The binder, a nanobody, covers a mostly helical surface of a DUF722 domain-containing protein from Vagococcus, where charged side chains lie among aromatic and small ones.

Target: MSEQIKISNKARQHVREMLSDYPQMKKEMAELRHSLLTITEDGSNQFSVFEADTVIKIVSHEQIHFRSLALKVIDEVIGKATSETQAIIEFRYFNKESLSWVAISLKEEVRYSEDNCRKLEKKVVDEIAKRLGW

Starting nanobody: QVQLQESGGGLVQAGGSLRLSCAKSGRTFGILSMGWFRQAPGKEREFVAAIRWSSGSTNYADSVKGRFTILRDKGMNTAYLQMNSLEPEDTAVYYCAASSYLSGSEEDVDFWGQGTQVTVSS

Here is the predicted structure of the unmutated complex.
Amino acid sequence: MSEQIKISNKARQHVREMLSDYPQMKKEMAELRHSLLTITEDGSNQFSVFEADTVIKIVSHEQIHFRSLALKVIDEVIGKATSETQAIIEFRYFNKESLSWVAISLKEEVRYSEDNCRKLEKKVVDEIAKRLGW
Amino acid sequence: QVQLQESGGGLVQAGGSLRLSCAKSGRTFGILSMGWFRQAPGKEREFVAAIRWSSGSTNYADSVKGRFTILRDKGMNTAYLQMNSLEPEDTAVYYCAASSYLSGSEEDVDFWGQGTQVTVSS
């Protein structure tokens, strides 16, 4: 049927919140992956006492499954973007302090007007929302 | 599919300097961060430094801050680790690492280099 997806302002806001949280989500999923590998490499047929409650909670939790999908989508969308667009997203969302649009537009890695920076960011946000079914 | 070619290791006296290089090639479009980990004999592999490819933003382990500098050259597809004021405790095999994001956990790493020995004599 229709393949047209209209991206709402609310969906964009959710995507931007996820981008702001992306560094923390990556850290948390890496820690989970480390814990799971430690259990499997130990060769025991049970979770270690230190990891059992954490693994059960994380594996069965719907939010953890969604975070994994979101991280994959974000990585794919950003990975296909131009170097300038990648830098825009990194300065806006992945720095400890988010840079203003003026500051981002002045970076040598970017060299676009504020309006163009906003347009490039919006394309990333809309594509992420589209791939997540929003 | 992704190759990481490392160079620059060797033997150096305490207080000296070395520069490691890591060139990426192949299907690199998803590599948005590069960095180094190191593993001393009998120790776990530990994070050293990472750089975000497009913005150039860096992150360092506390033990190397102020002594090591990570850089990248987009045109050469190469990251560099400048190691100054080297101490015997810096002796390790240094592994180039690449990923979409390097938080400091080795579980973030998608691709590893072969490793290069750095030995700092007193």
């Amino acid at each position: 049927m229709s393949e047209q997806i209209k991206i709402s302002n609310k969906a964009r806001q959710h995507v931007r919140e996820m981008l702001s949280d992306y560094p923390q989500m990556k850290k948390e999923m890496a820690e989970l992956r480390h814990s799971l590998l430690t259990i499997t490499e130990d060769g025991s047929n049970q979770f270690s006492v230190f990891e059992a409650d954490t693994v059960i909670k994380i594996v069965s939790h719907e939010q953890i499954h969604f975070r994994s999908l979101a991280l994959k989508v974000i990585d794919e969308v950003i990975g296909k973007a131009t170097s300038e667009t990648q830098a825009i997203i990194e300065f806006r969302y992945f720095n400890k302090e988010s840079l203003s649009w003026v500051a981002i537009s002045l970076k040598e890695e970017v060299r676009y007007s504020e309006d163009n920076c906003r347009k490039l960011e919006k394309k990333v946000v809309d594509e992420i929302a589209k791939r997540l079914g929003w | 599919q992704v190759q990481l070619q490392e160079s620059g290791g060797g033997l150096v006296q305490a207080g000296g300097s070395l520069r490691l290089s890591c060139a990426k090639s192949g299907r690199t479009f998803g590599i948005l961060s590069m960095g180094w980990f190191r593993q001393a004999p009998g120790k776990e592999r530990e994070f050293v430094a990472a750089i975000r490819w497009s913005s150039g933003s860096t992150n360092y382990a506390d033990s190397v801050k102020g002594r090591f500098t990570i850089l990248r050259d987009k045109g050469m597809n190469t990251a560099y680790l400048q190691m100054n004021s080297l101490e015997p405790e810096d002796t390790a095999v240094y592994y180039c690492a690449a990923s979409s994001y390097l938080s400091g956990s080795e579980e973030d790493v998608d691709f590893w280099g072969q490793g290069t020995q750095v030995t700092v004599s007193s």

Structures and outcomes here are all computed, and no affinity has been measured. Numbering is sequential along each chain. Each candidate mutates the working design, the best nanobody so far, and is compared with it.

Problem. In CDR2, arginine 52 to lysine alters a salt bridge to target Glu90, and serine 57 to alanine removes a hydrogen bond to target Asn95. Is this candidate predicted to outperform the working design?

Solution. No, it falls far short, with no reliable pose. Lysine keeps the charge but may not reproduce arginine's reach and geometry. The lost hydroxyl could also matter.

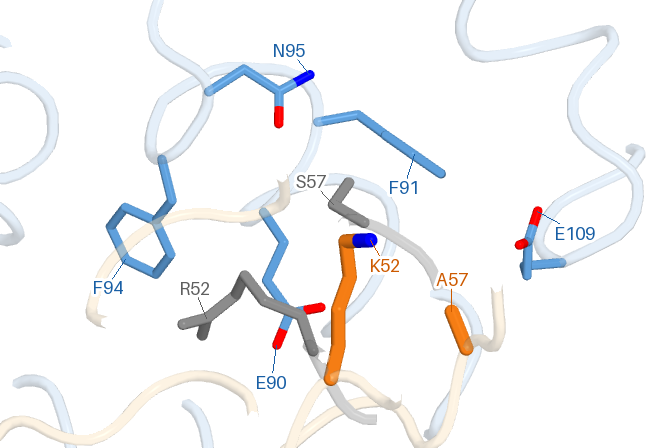
Arginine 52 to lysine and serine 57 to alanine near target Glu90 and Asn95, with old side chains gray, new ones orange and target residues blue. Each close-up shows one of several predicted models, with close polar atoms joined by dashes; a bond that most other predictions lack is treated as absent in the text.

Problem. Arginine 52 to asparagine uncharges Glu90's partner. Serine 100 to histidine replaces a CDR3 residue hydrogen-bonded to target Lys26 and Asp75. Does this help or harm predicted binding?

Solution. It harms greatly, leaving the placement uncertain. Asparagine cannot form a salt bridge, and histidine may crowd a serine-sized site.

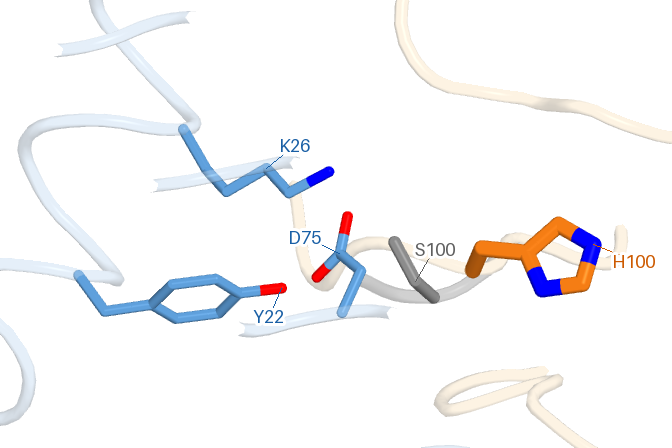
Serine 100 to histidine, laid onto the earlier pose, near target Lys26 and Asp75.

Problem. Serine 54, hydrogen-bonded to target Gln86, becomes glycine. Tyrosine 101, resting on target Tyr22, Pro23 and Lys26, becomes arginine. Is the interaction likely to be reinforced?

Solution. No, it is likely much undermined, and no dependable pose emerges. Glycine may loosen CDR2, while arginine trades ring packing for a positive charge near Lys26.

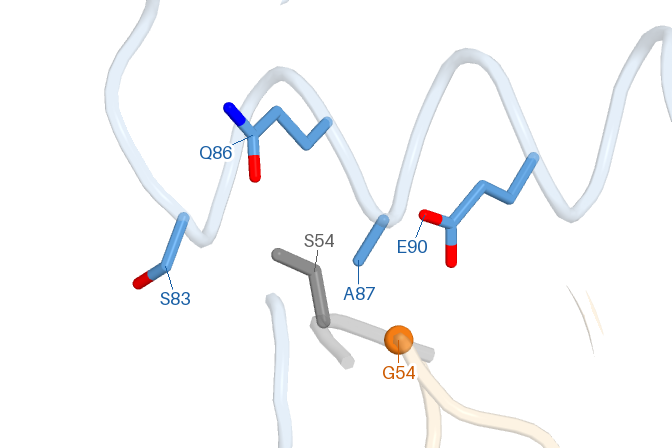
Serine 54 to glycine near target Gln86 and Ala87.

Problem. Leucine 32, in CDR1 against target Ile78, Gly79 and Gln86, becomes asparagine. Serine 100 to arginine and tyrosine 101 to phenylalanine alter the residues flanking target Lys26. Does modelled binding strengthen?

Solution. No, it gets far weaker, without a settled pose. Lost hydrophobic packing, a bulky arginine or the missing tyrosine hydroxyl could each contribute.

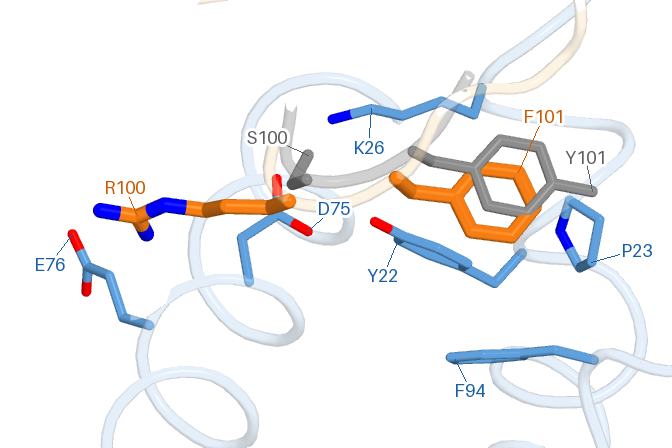
Tyrosine 101 to phenylalanine and serine 100 to arginine near target Tyr22, Lys26 and Asp75.

Problem. Arginine 52 to glycine deletes the Glu90 salt bridge, and serine 54 to alanine deletes the Gln86 hydrogen bond. Should we expect this candidate to outperform the working design?

Solution. No, it is predicted to underperform badly and cannot be placed reliably. CDR2 plausibly loses its anchoring, though the mutations cannot be separated here.

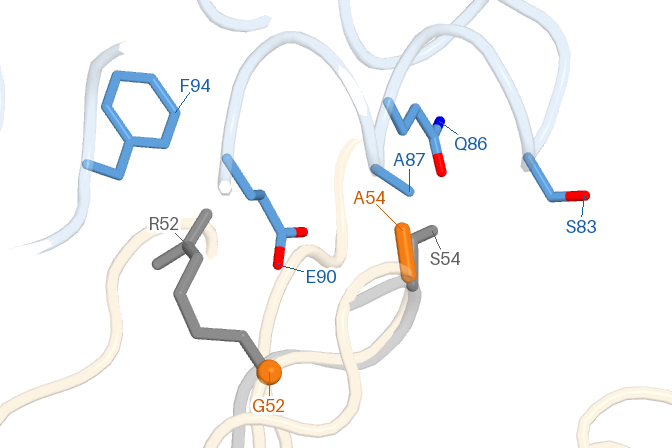
Serine 54 to alanine and arginine 52 to glycine near target Gln86 and Glu90.

Problem. Arginine 52 to lysine and serine 54 to valine change the partners of Glu90 and Gln86. Glutamate 107, in CDR3 against target Ala30 and His34, becomes valine. Is predicted binding helped or harmed?

Solution. It is severely harmed, and the pose is unresolved. Arginine's loss is again a suspect, although branched valine may also fit poorly at 54.

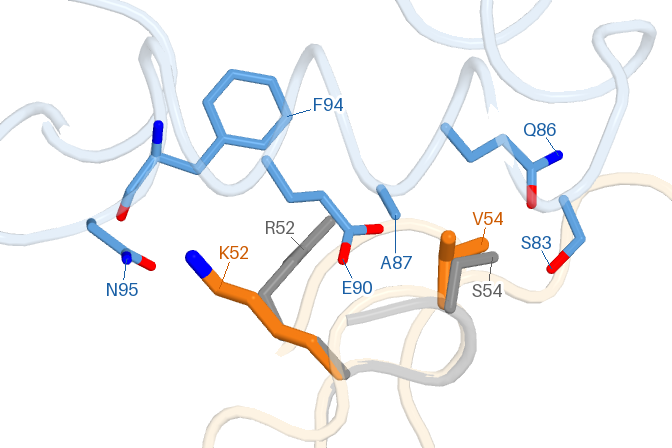
Serine 54 to valine and arginine 52 to lysine, laid onto the earlier pose, near target Gln86 and Glu90.

Problem. Serine 55, which hydrogen-bonds to Glu90 and touches target Phe91, becomes threonine. Aspartate 108, grazing target Lys26 and Ala30, becomes glutamate. Is reinforcement of the interaction likely?

Solution. Yes, it is likely reinforced, and both mutations enter the working design. Thr55 loses the hydrogen bonds but adds packing on target Ala87, perhaps through its methyl group. Binder Ser54 switches its hydrogen bond from Gln86 to Glu90, and binder Glu107 gains one to His34. Glu108 remains peripheral. The source of the gain is unclear.

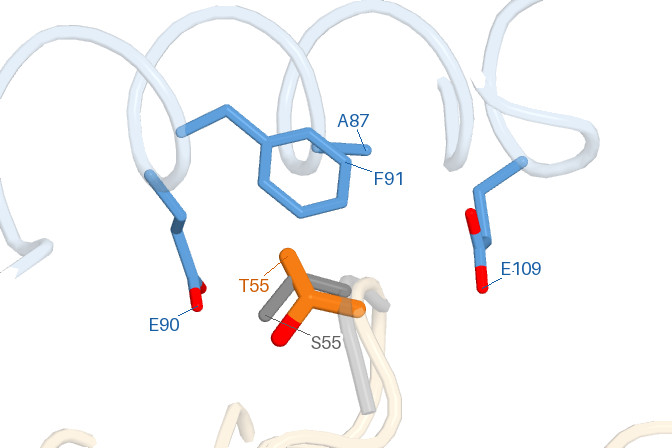
Serine 55 to threonine near target Ala87, Glu90 and Phe91.

Problem. Serine 54, now bonded to Glu90, becomes alanine. Serine 99, with no steady target contact, becomes glycine, as does glutamate 107, which touches Ala30 and His34. Do these mutations strengthen computed binding?

Solution. Yes, they do, and all three are carried forward. Ala54 still lies against Gln86 and Ala87, and binder Arg52 recovers packing on Glu90 that the previous step had lost. Gly107 only brushes Ala30. The glycines may let CDR3 settle, but no mutation earns individual credit. Alanine's acceptance here suggests that its earlier pairing with Gly52 suffered mainly from losing arginine.

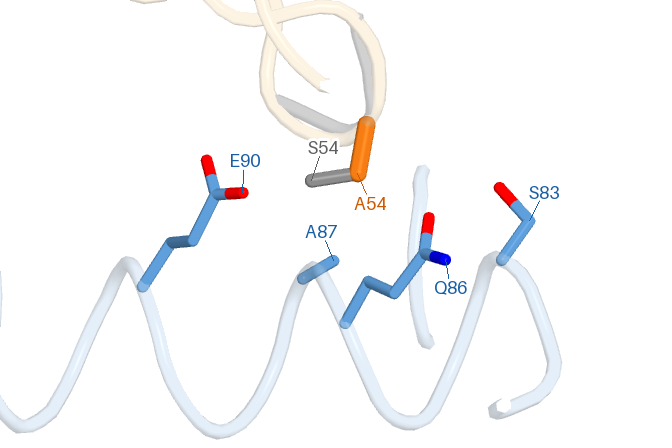
Serine 54 to alanine near target Gln86, Ala87 and Glu90.

Problem. Phenylalanine 29, in CDR1 against target Lys80, becomes arginine. Tyrosine 101, on Tyr22, Pro23 and Lys26, becomes valine. Is it correct to predict that this outperforms the working design?

Solution. No, it underperforms. Arg29 touches Gly79 and Lys80, bringing like charges close. Val101 misses Pro23, and binder Ser100 loses its hydrogen bond to Asp75. Either ring's removal could be responsible.

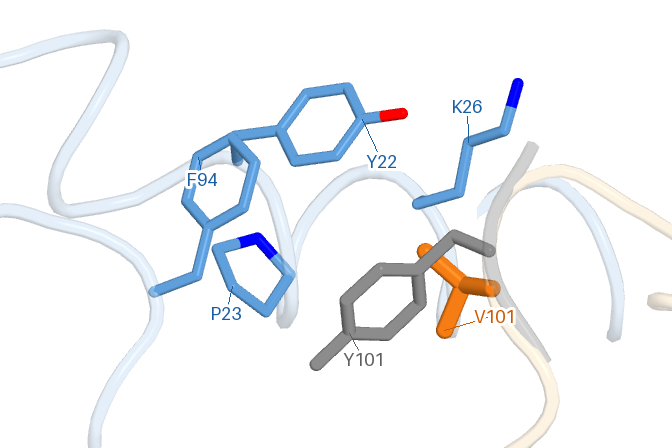
Tyrosine 101 to valine near target Tyr22, Pro23 and Lys26.

Problem. Threonine 55 to serine and glutamate 108 to aspartate restore the original residues, the first at Ala87, Glu90 and Phe91, the second at Ala30. Does that help or harm modelled binding?

Solution. Neither, really, so the working design stands. Ser55 keeps the packing and regains hydrogen bonds to Glu90, while Asp108 still touches Ala30. In this background, the two pairs appear interchangeable.

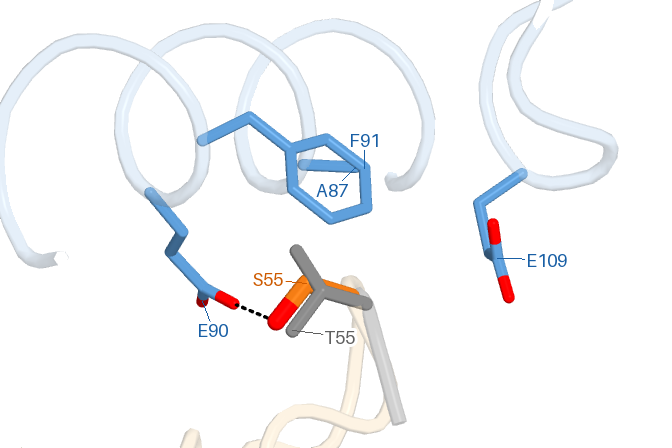
Threonine 55 to serine near target Ala87, Glu90 and Phe91.

Problem. Leucine 32, on Gly79, becomes valine. Threonine 55, beside Glu90, also becomes valine, and tyrosine 101, over Pro23 and its neighbors, becomes leucine. Is the interaction likely to be reinforced?

Solution. No, it is likely undermined by a wide margin. Val32 loses steady contact, Leu101 misses Lys26, and Ser100 releases Asp75. Val55 preserves the packing but offers no hydroxyl. Shorter side chains at 32 and 101 may simply cover too little surface.

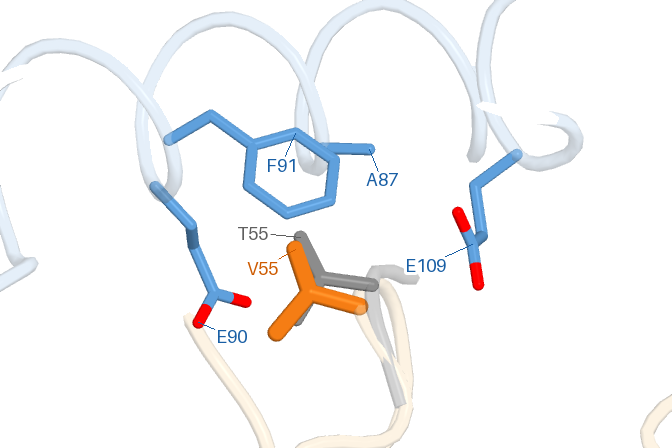
Threonine 55 to valine near target Ala87, Glu90 and Phe91.

Problem. Alanine 54, against Gln86 and Ala87, becomes phenylalanine. Threonine 55 to serine, beside Glu90, and glutamate 108 to aspartate, beside Ala30, accompany it. Does predicted binding strengthen?

Solution. No, it weakens sharply. The pose shifts, with Phe54 touching Ile78, Gln86 and Glu90, and Asp108 losing contact. Because the other two mutations were neutral together, phenylalanine is the likely cause, presumably too large for the original fit.

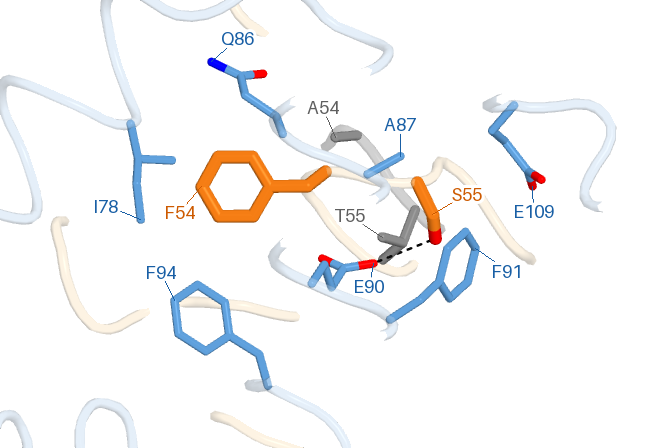
Alanine 54 to phenylalanine and threonine 55 to serine near target Ile78, Gln86 and Glu90.

Problem. Arginine 52 to lysine alters the Glu90 salt bridge, and tyrosine 101 to phenylalanine alters the ring on Tyr22, Pro23 and Lys26. Is this candidate expected to outperform the working design?

Solution. No, it is predicted to be far worse. Phe101 retains the packing, whereas Lys52 touches Glu90 without a salt bridge. That points toward arginine's loss, though the tyrosine hydroxyl may matter too.

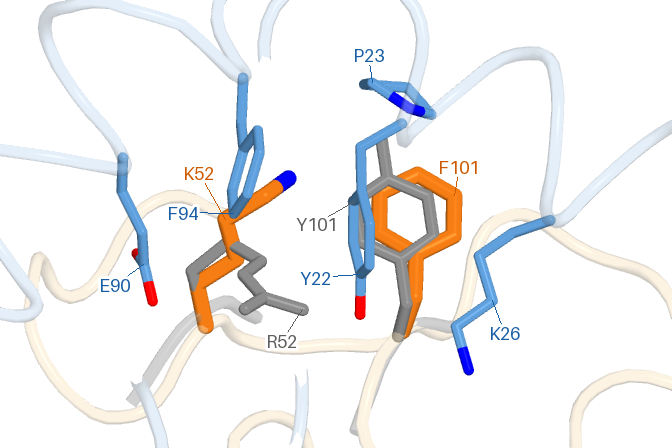
Tyrosine 101 to phenylalanine and arginine 52 to lysine near target Tyr22, Lys26 and Glu90.

Problem. Phenylalanine 29, on Lys80, becomes glutamine. Threonine 55, against Glu90 and Phe91, becomes phenylalanine. Serine 100, bonded to Lys26 and Asp75, becomes arginine. Is computed binding helped or harmed?

Solution. It is greatly harmed, with no trustworthy pose. Bulk at 55 or 100 may prevent close approach, and the ring at 29 is also gone.

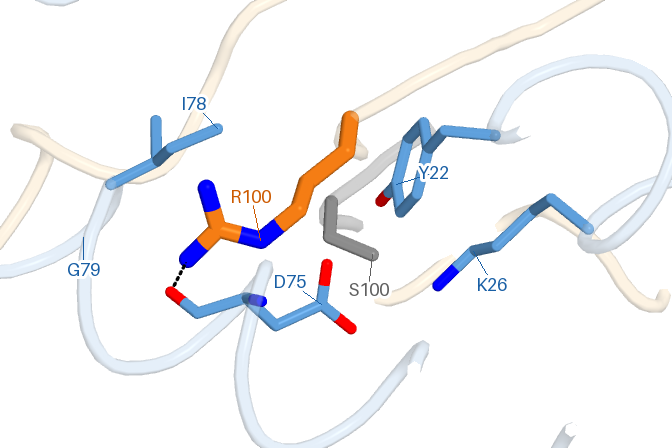
Serine 100 to arginine near target Lys26 and Asp75.

Problem. Arginine 52 to glycine strips away Glu90's charged partner. Serine 103 to threonine and serine 105 to threonine change CDR3 residues that skim target Lys27, Ala30 and Glu31. Is the interaction likely to be reinforced?

Solution. No, it is likely much undermined. Gly52 scarcely reaches Glu90, and neither new threonine holds contact. Binder Thr55 gains a hydrogen bond to Glu90, apparently a poor substitute for the salt bridge.

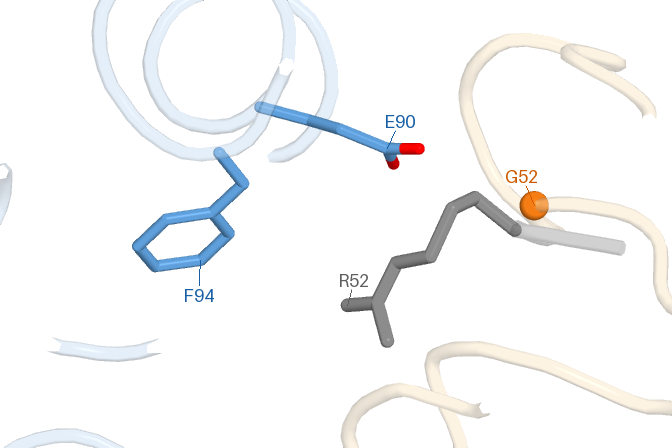
Arginine 52 to glycine near target Glu90 and Phe94.

The best design carries Ala54, Thr55, Gly99, Gly107 and Glu108. It is predicted to bind far better than the start, with a confidently modelled interface.

Final nanobody: QVQLQESGGGLVQAGGSLRLSCAKSGRTFGILSMGWFRQAPGKEREFVAAIRWATGSTNYADSVKGRFTILRDKGMNTAYLQMNSLEPEDTAVYYCAAGSYLSGSEGEVDFWGQGTQVTVSS

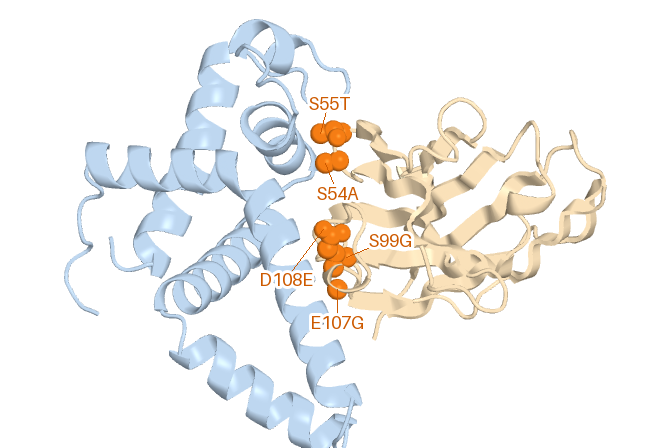
The final complex, with the target pale blue, the binder pale orange and side chains that differ from the start as orange spheres.

For this target, the predictions favor arginine at binder position 52, paired with target Glu90. Every candidate replacing it fares far worse, even with lysine, though always alongside other mutations. They favor small neighbors: alanine at 54 against target Gln86 and Ala87, and serine or threonine at 55 against target Glu90 and Phe91.

In CDR3, they favor Ser100 bridging target Lys26 and Asp75, and Tyr101 covering target Tyr22, Pro23 and Lys26, while glycines suit 99 and 107. Binder Phe29 and Leu32 supply hydrophobic packing on target Lys80 and Gly79, and framework Lys74, never varied, hydrogen-bonds to target Ser83. The predictions discourage bulk at 54 and, less certainly, bulk at 55 or 100 and the loss of the large packing side chains at 29, 32 and 101.